# Mutating a minibinder against a PC4 domain protein

The starting design is a 70-residue minibinder with three β-strands, and it has no reliable predicted position on its target. That target is a Nitrobacteraceae protein containing a transcriptional coactivator p15 (PC4) C-terminal domain.

Target sequence: MKILSVRRAPPGGSTIAHVDLELVDGAKLYGIRVSRADDGTFRAFGQNSERGRTCSFSPAVVAEIAAATLTELESTGHRNNDRTRS

Starting binder sequence: SYPLYGADASDADLRRARRAIDETRARGYPDRRVRRGWFFRFGGRPFVLAELVDDEGATLFVVFPLPPPQ

The two are predicted to dock like this:
Amino acid sequence: MKILSVRRAPPGGSTIAHVDLELVDGAKLYGIRVSRADDGTFRAFGQNSERGRTCSFSPAVVAEIAAATLTELESTGHRNNDRTRS
Amino acid sequence: SYPLYGADASDADLRRARRAIDETRARGYPDRRVRRGWFFRFGGRPFVLAELVDDEGATLFVVFPLPPPQ
């Protein structure tokens, strides 16, 4: 699995980020919403259609999506000009 | 039957994946049929992705870990 894009969510809600990801070659999922509940558990949601859910992720898949999302957010958040001081 | 993909899968892995997909469809989505499946590894762990469709063509993707062999 690869994170193709990560978009940090505004503060004040349970949503951490929206991600685009590739589960397996040729299976790209866009607009996956990653959230954290008050008890610290993670959830991941596919986009909904008018006919309901478009994805069903088991808890193990949710855990992997959340871990990859957090790693990518840390990488993105650390890309700045701190190195220019030396 | 439906296509089941897996570039790095053994024949045994693909047989396990097909059984797991078929059981998941029958148990949870009896009004849908499997259109395609994929076997893949994620953090070294085997997973499957199943594309399920209903009679009107609406699609649901189901992703879960491959159960251990019995």

Every structure and every effect on binding described here is computed rather than measured. Each mutant is made from the best design so far and compared with it, and all mutations are in the binder.

## 1. F40V

F40V ranks about level with the starting design. It trades an aromatic ring in the first strand for a small branched side chain. Neither version docks convincingly, so there are no contacts to compare, and Phe40 stays.

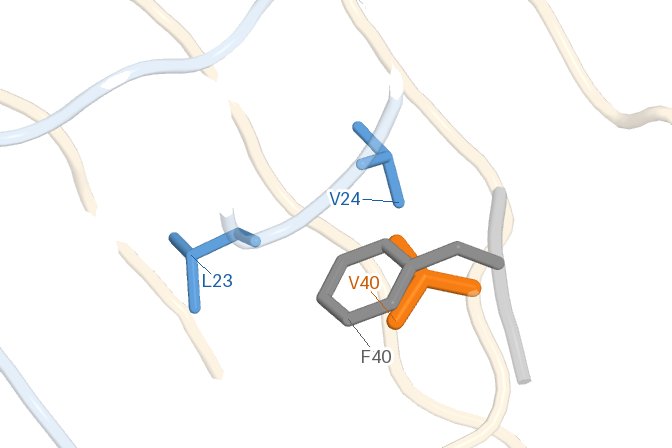
F40V near target Leu23 and Val24, with the old side chain in gray, the new one in orange and target residues in blue. These views use one predicted model apiece and draw its polar contacts as dashes; the text follows the consensus of the predictions, so the two can differ.

## 2. Y29F+D31N

Y29F+D31N leaves predicted binding essentially unchanged. Removing a hydroxyl and a negative charge from these loop positions still gives the binder no definite placement, and neither mutation is kept.

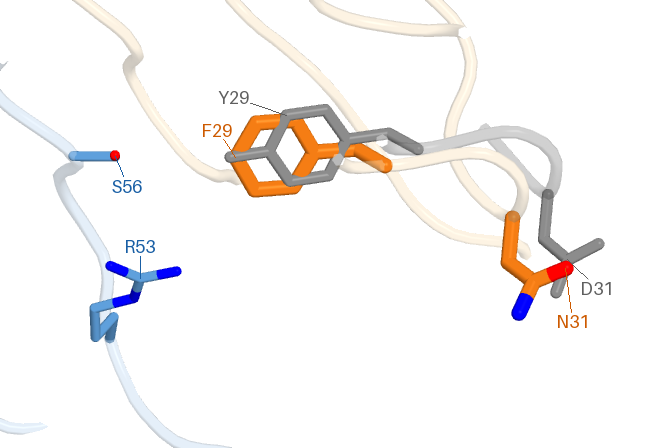
Y29F+D31N with target Arg53 and Ser56.

## 3. V62S

The V62S mutant is predicted to bind about as well as the start. Its small polar side chain, in the third strand, only grazes target Ser56. So slight a contact apparently adds little, and Val62 remains.

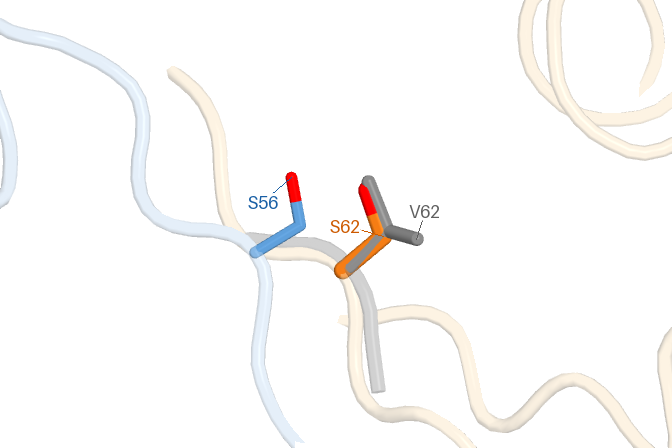
V62S beside target Ser56.

## 4. F61Q+V63Y

F61Q+V63Y ranks lower and is discarded. The third strand gains a polar amide at one position and a bulky ring at another. With no dependable docking before or after, contacts cannot explain the decline.

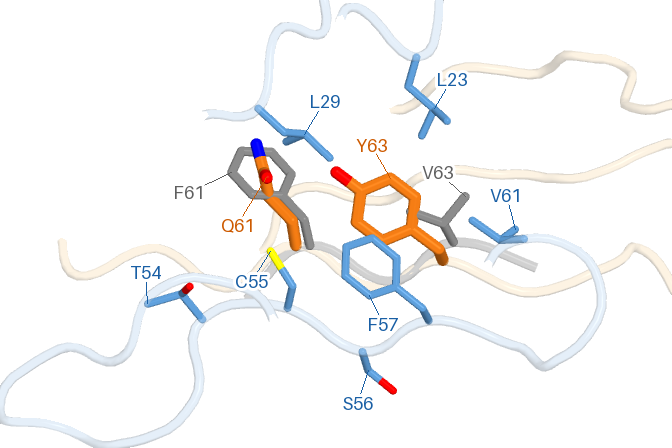
F61Q+V63Y among target Leu23, Leu29, Cys55, Phe57 and Val61.

## 5. E56M

E56M makes no appreciable difference to the ranking. An acidic loop residue becomes a flexible hydrophobic one, but the binder's position stays uncertain. The starting design is still the best design so far.

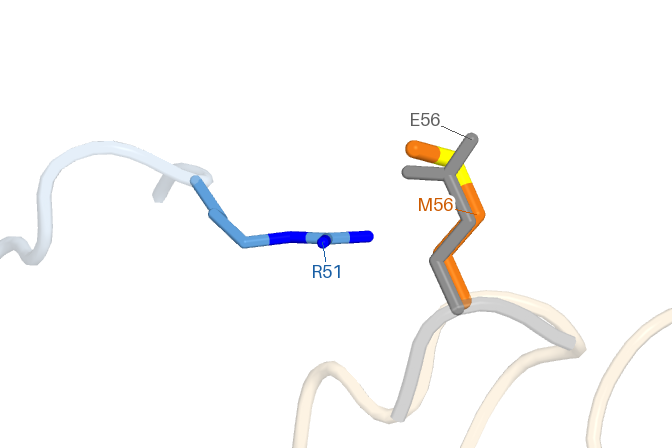
E56M with target Arg51.

## 6. F61N

The F61N mutant is a better predicted binder and becomes the best design so far. The previously unplaced binder now docks, with the backbone of its Asn61 hydrogen-bonded to the backbones of target Thr54 and Ser56. This is the pattern of neighboring strands in a β-sheet.

Phenylalanine has the same backbone groups, so the side chain's effect is probably indirect. Its ring may have kept the third strand from approaching closely enough to pair.

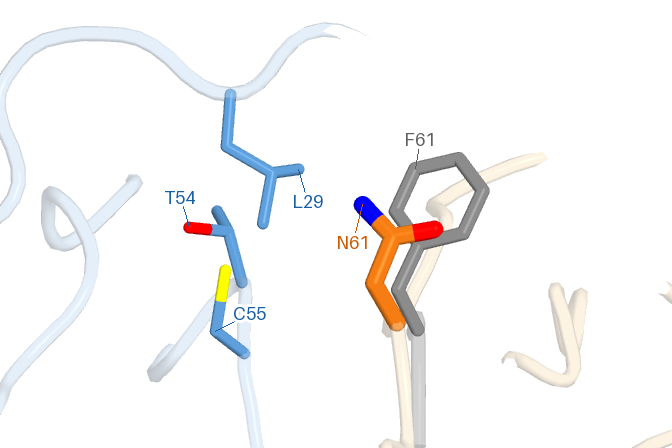
F61N with target Leu29, Thr54 and Cys55.

## 7. P65L

P65L is predicted to stabilize the complex and is carried forward. Both proline and leucine rest against target Ala60, so the contacts alone do not explain the gain. Leucine may cover that small nonpolar side chain better, and it restores a backbone NH, which generally suits a strand.

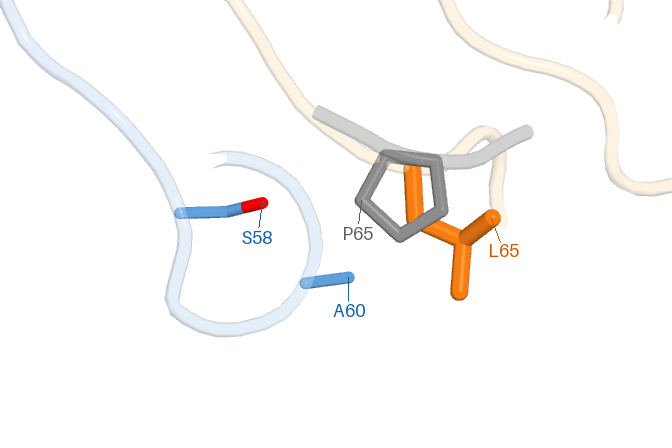
P65L next to target Ser58 and Ala60.

## 8. F42R+L65P

F42R+L65P ranks far lower and is rejected. Binder Phe42 had lain against target Met1 and Leu23, and binder Leu65 against target Ala60, but the mutant has no settled position. Restoring proline undoes the previous gain, and a long charged side chain beside nonpolar residues may add to the cost.

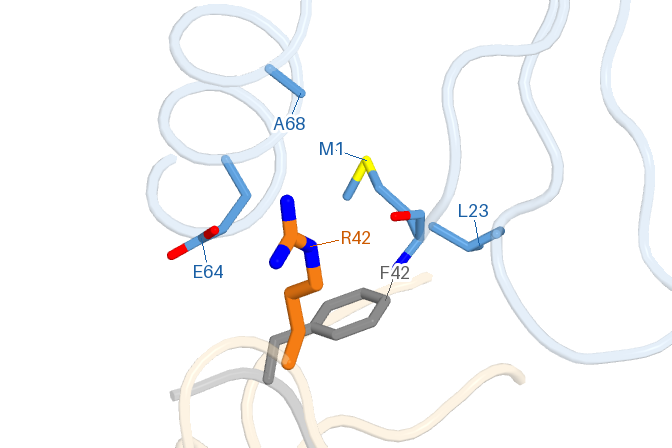
F42R with target Met1, Leu23, Glu64 and Ala68.

## 9. E56R

With E56R, predicted binding stays about the same. Binder Glu56 forms a salt bridge with target Arg51, whereas arginine lies against that residue and brings like charges together. Tolerance of a charge reversal suggests that this loop's salt bridge contributes little. Glu56 is retained.

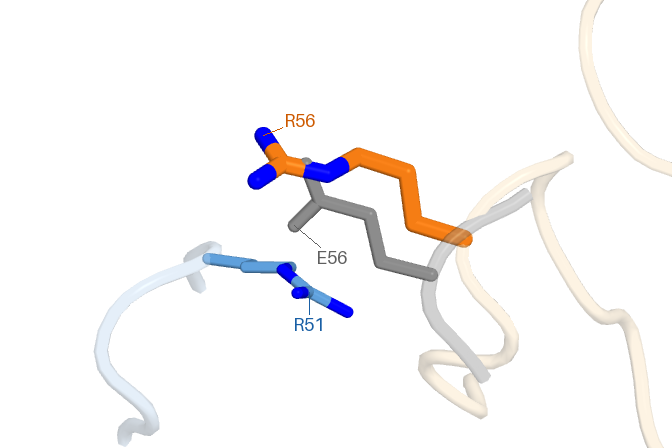
E56R beside target Arg51.

## 10. E56Y+V62H

The E56Y+V62H mutant is a poorer predicted binder and is set aside. Binder Tyr56 replaces the salt bridge to target Arg51 with simple packing. Binder His62 touches target Ser56, as valine did, and adds a hydrogen bond to it.

Since position 56 tolerated arginine, losing the strand-favoring valine is a plausible cause, although neither mutation is tested alone.

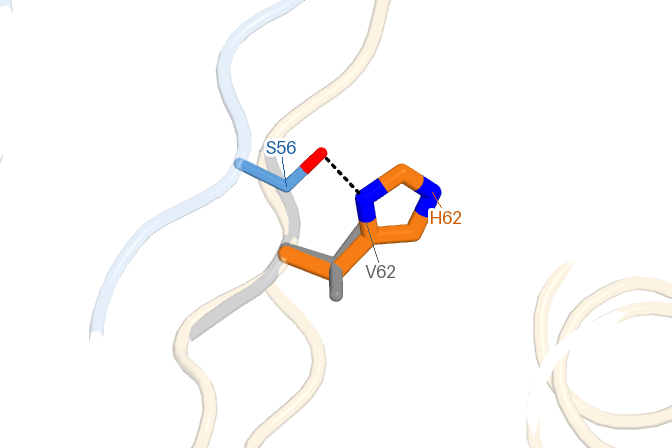
V62H beside target Ser56.

## 11. L60S

L60S is predicted to destabilize the complex greatly, so Leu60 stays. This third-strand leucine lies across target Arg53, Thr54 and Cys55, whereas serine offers a hydrogen bond to the backbone of Arg53. The polar contact apparently cannot replace broad packing next to the paired strands.

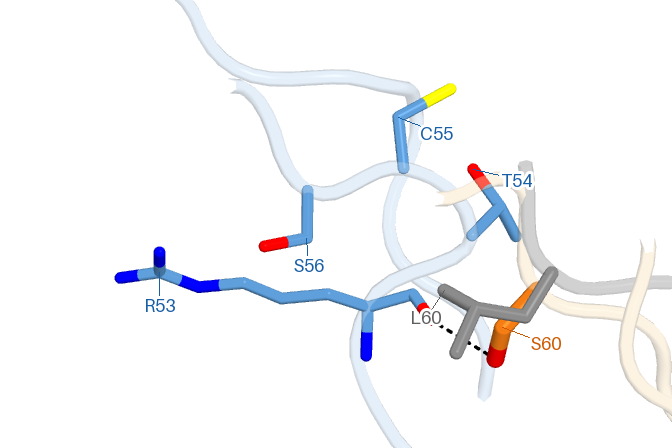
L60S along target Arg53, Thr54, Cys55 and Ser56.

## 12. R45A+E56L

R45A+E56L is predicted to bind worse and is not kept. Binder Arg45, in the second strand, only brushes target Ala60 and Glu64, and alanine makes no lasting contact. Binder Leu56 leans on target Arg51 but cannot form the salt bridge. Either mutation could be responsible.

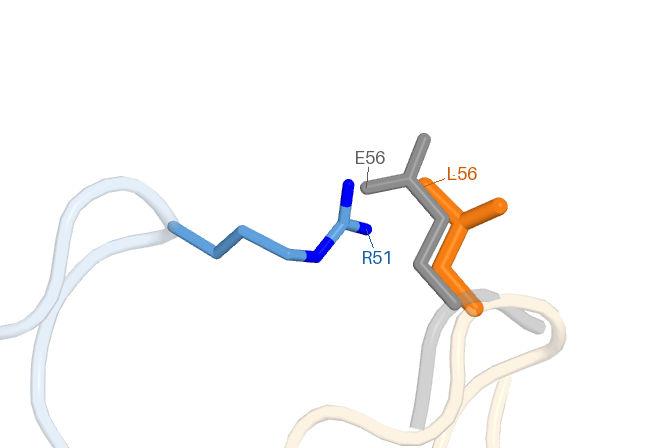
E56L with target Arg51.

## 13. V63N

The V63N mutant is a far poorer predicted binder and is dropped. Binder Val63 nestles against target Leu23, Phe57 and Val61, while its backbone hydrogen-bonds to those of target Ser56 and Ser58. With asparagine, reliable docking disappears.

The likely reason is that an amide gives up water without finding polar partners in this hydrophobic patch. The residue that helped at binder position 61 is thus disfavored just two places along the strand.

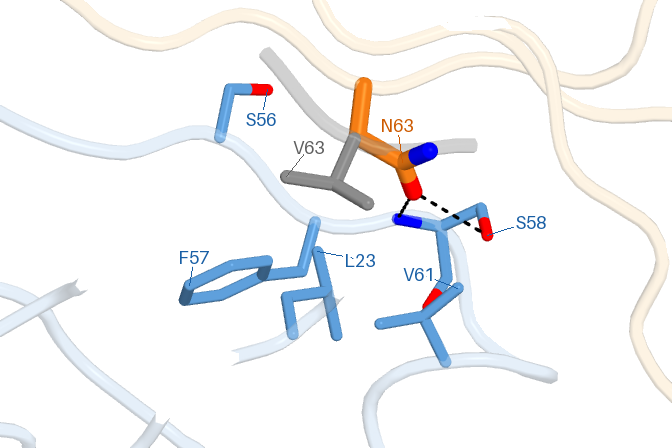
V63N among target Leu23, Ser56, Phe57, Ser58 and Val61.

## 14. F42R+V63D

F42R+V63D ranks far lower, and neither mutation is retained. Charges replace the ring that met target Met1 and Leu23 and the valine that met the hydrophobic patch, and the binder loses its defined placement. Burying aspartate is probably costly, as the asparagine result suggests, but its share cannot be separated from that of Arg42.

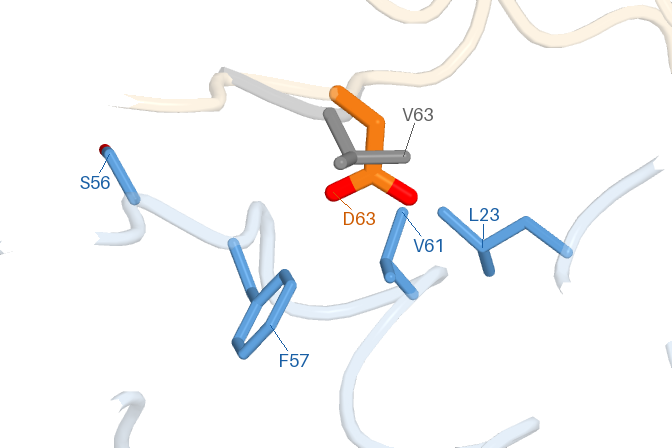
V63D laid onto the earlier design's pose, with target Leu23, Ser56, Phe57 and Val61.

## 15. R45V

R45V is predicted to bind much worse, and Arg45 stays. Arginine's glancing contacts with target Ala60 and Glu64 are lost, and valine makes no persistent ones. Such light contacts do not explain so large a drop. A longer-range attraction to Glu64 may matter, which would also fit the decline of R45A+E56L.

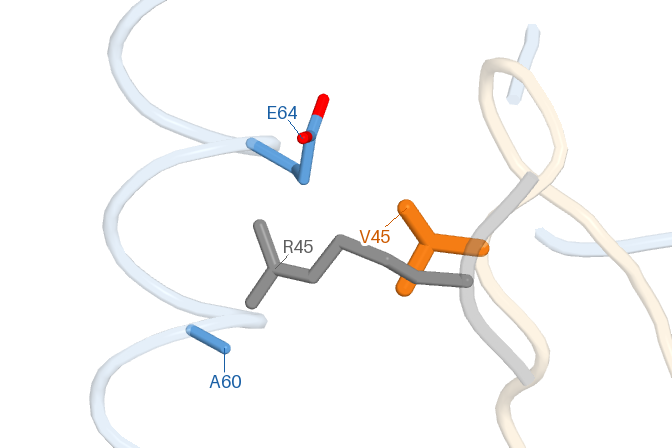
R45V near target Ala60 and Glu64.

## 16. F42H

F42H ranks higher and joins F61N and P65L in the best design so far. Phenylalanine touched target Met1 and Leu23. Histidine keeps the Met1 contact and also lies against target Glu64, hydrogen-bonding to it. Meanwhile, binder Leu49 comes into contact with target Leu23.

Position 42 seems to sit at a border between nonpolar and charged surface. A compact polar ring can serve both sides, perhaps more readily than the long arginine tried earlier.

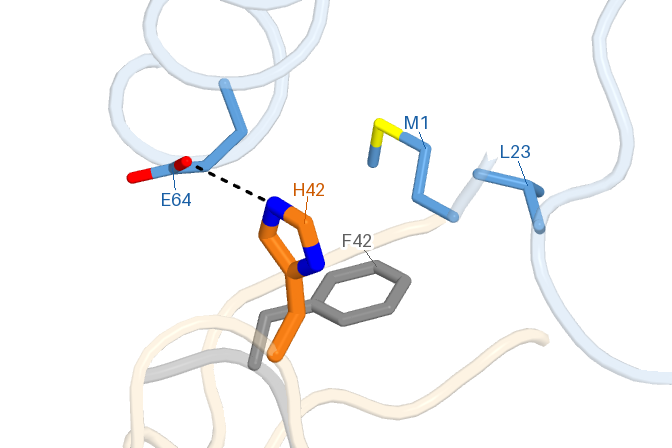
F42H with target Met1, Leu23 and Glu64.

## 17. Y29D+G43R

Y29D+G43R is predicted to bind better, and both loop mutations are carried forward. Binder Tyr29 had hydrogen-bonded to target Ser56, while Asp29 only skims target Arg53. Binder Arg43 forms a salt bridge with target Glu64, where glycine had no stable contact. Elsewhere, binder Leu65 gains a backbone hydrogen bond to target Ser58.

The new salt bridge is an attractive explanation, but the gain can be assigned only to the pair.

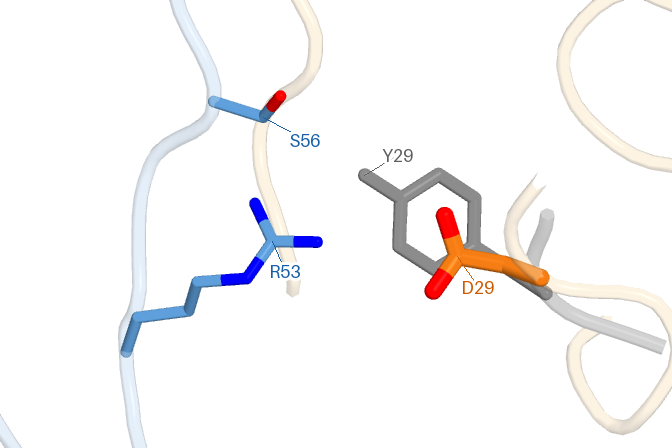
Y29D near target Arg53 and Ser56.

## 18. F47V

F47V is predicted to destabilize the complex severely and is rejected. Binder Phe47 reaches from the second strand to cover target Ala60 and Val61, and with valine the binder no longer docks reliably. Valine is hydrophobic and suits strands, so the missing property is probably the ring's size and reach.

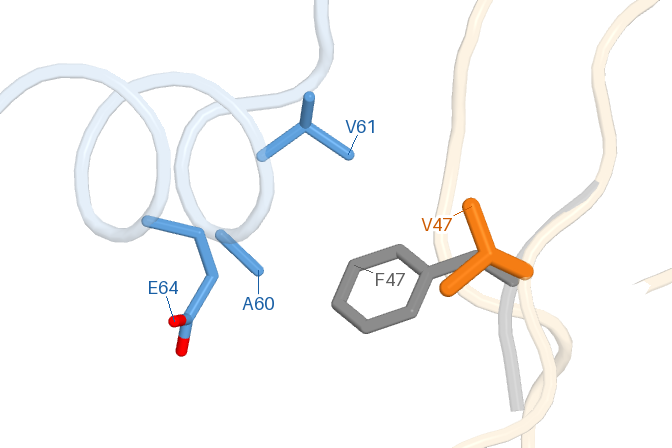
F47V with target Ala60, Val61 and Glu64.

## The final design

The best design overall is mutant 17, which carries Y29D+F42H+G43R+F61N+P65L. It ranks far higher than the start, and its interface is predicted with confidence.

Final binder sequence: SYPLYGADASDADLRRARRAIDETRARGDPDRRVRRGWFFRHRGRPFVLAELVDDEGATLNVVFLLPPPQ

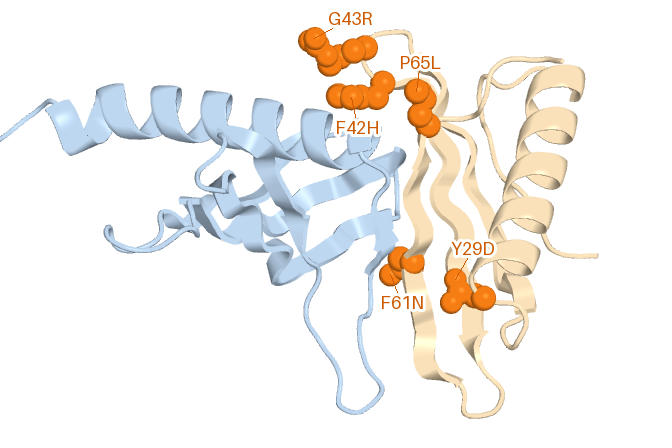
The final complex, with the target in pale blue, the binder in pale orange and side chains that differ from the start as orange spheres.

## What this target wants from a binder

The predictions favor a binder strand that pairs with the backbone of target Thr54, Ser56 and Ser58. Binder positions 61 and 63 supply this pairing, with asparagine preferred to phenylalanine at 61. Further along, leucine is preferred to proline at 65.

Around that strand, they favor hydrophobic side chains of sufficient size. Binder Leu60 covers target Arg53 to Cys55, binder Val63 meets target Leu23, Phe57 and Val61, and binder Phe47 covers target Ala60 and Val61. Binder Trp38, Phe40 and Leu49 extend the packing over target Leu23 and Val24, although none is mutated in a docked design.

Near target Glu64, the favored binder residues are histidine at 42 and arginine at 43 and 45. Both arginines form salt bridges with it in the final model, though Arg43 is tested only alongside Asp29. Binder Asp54 and Glu56 pair with target Arg51, but the charge at 56 appears dispensable.

The changes to avoid, as far as the predictions show, are polar replacements for binder Leu60 or Val63 and small replacements for Phe47 or Arg45. An added hydrogen bond is no assurance of better predicted binding, especially when it comes at the expense of packing.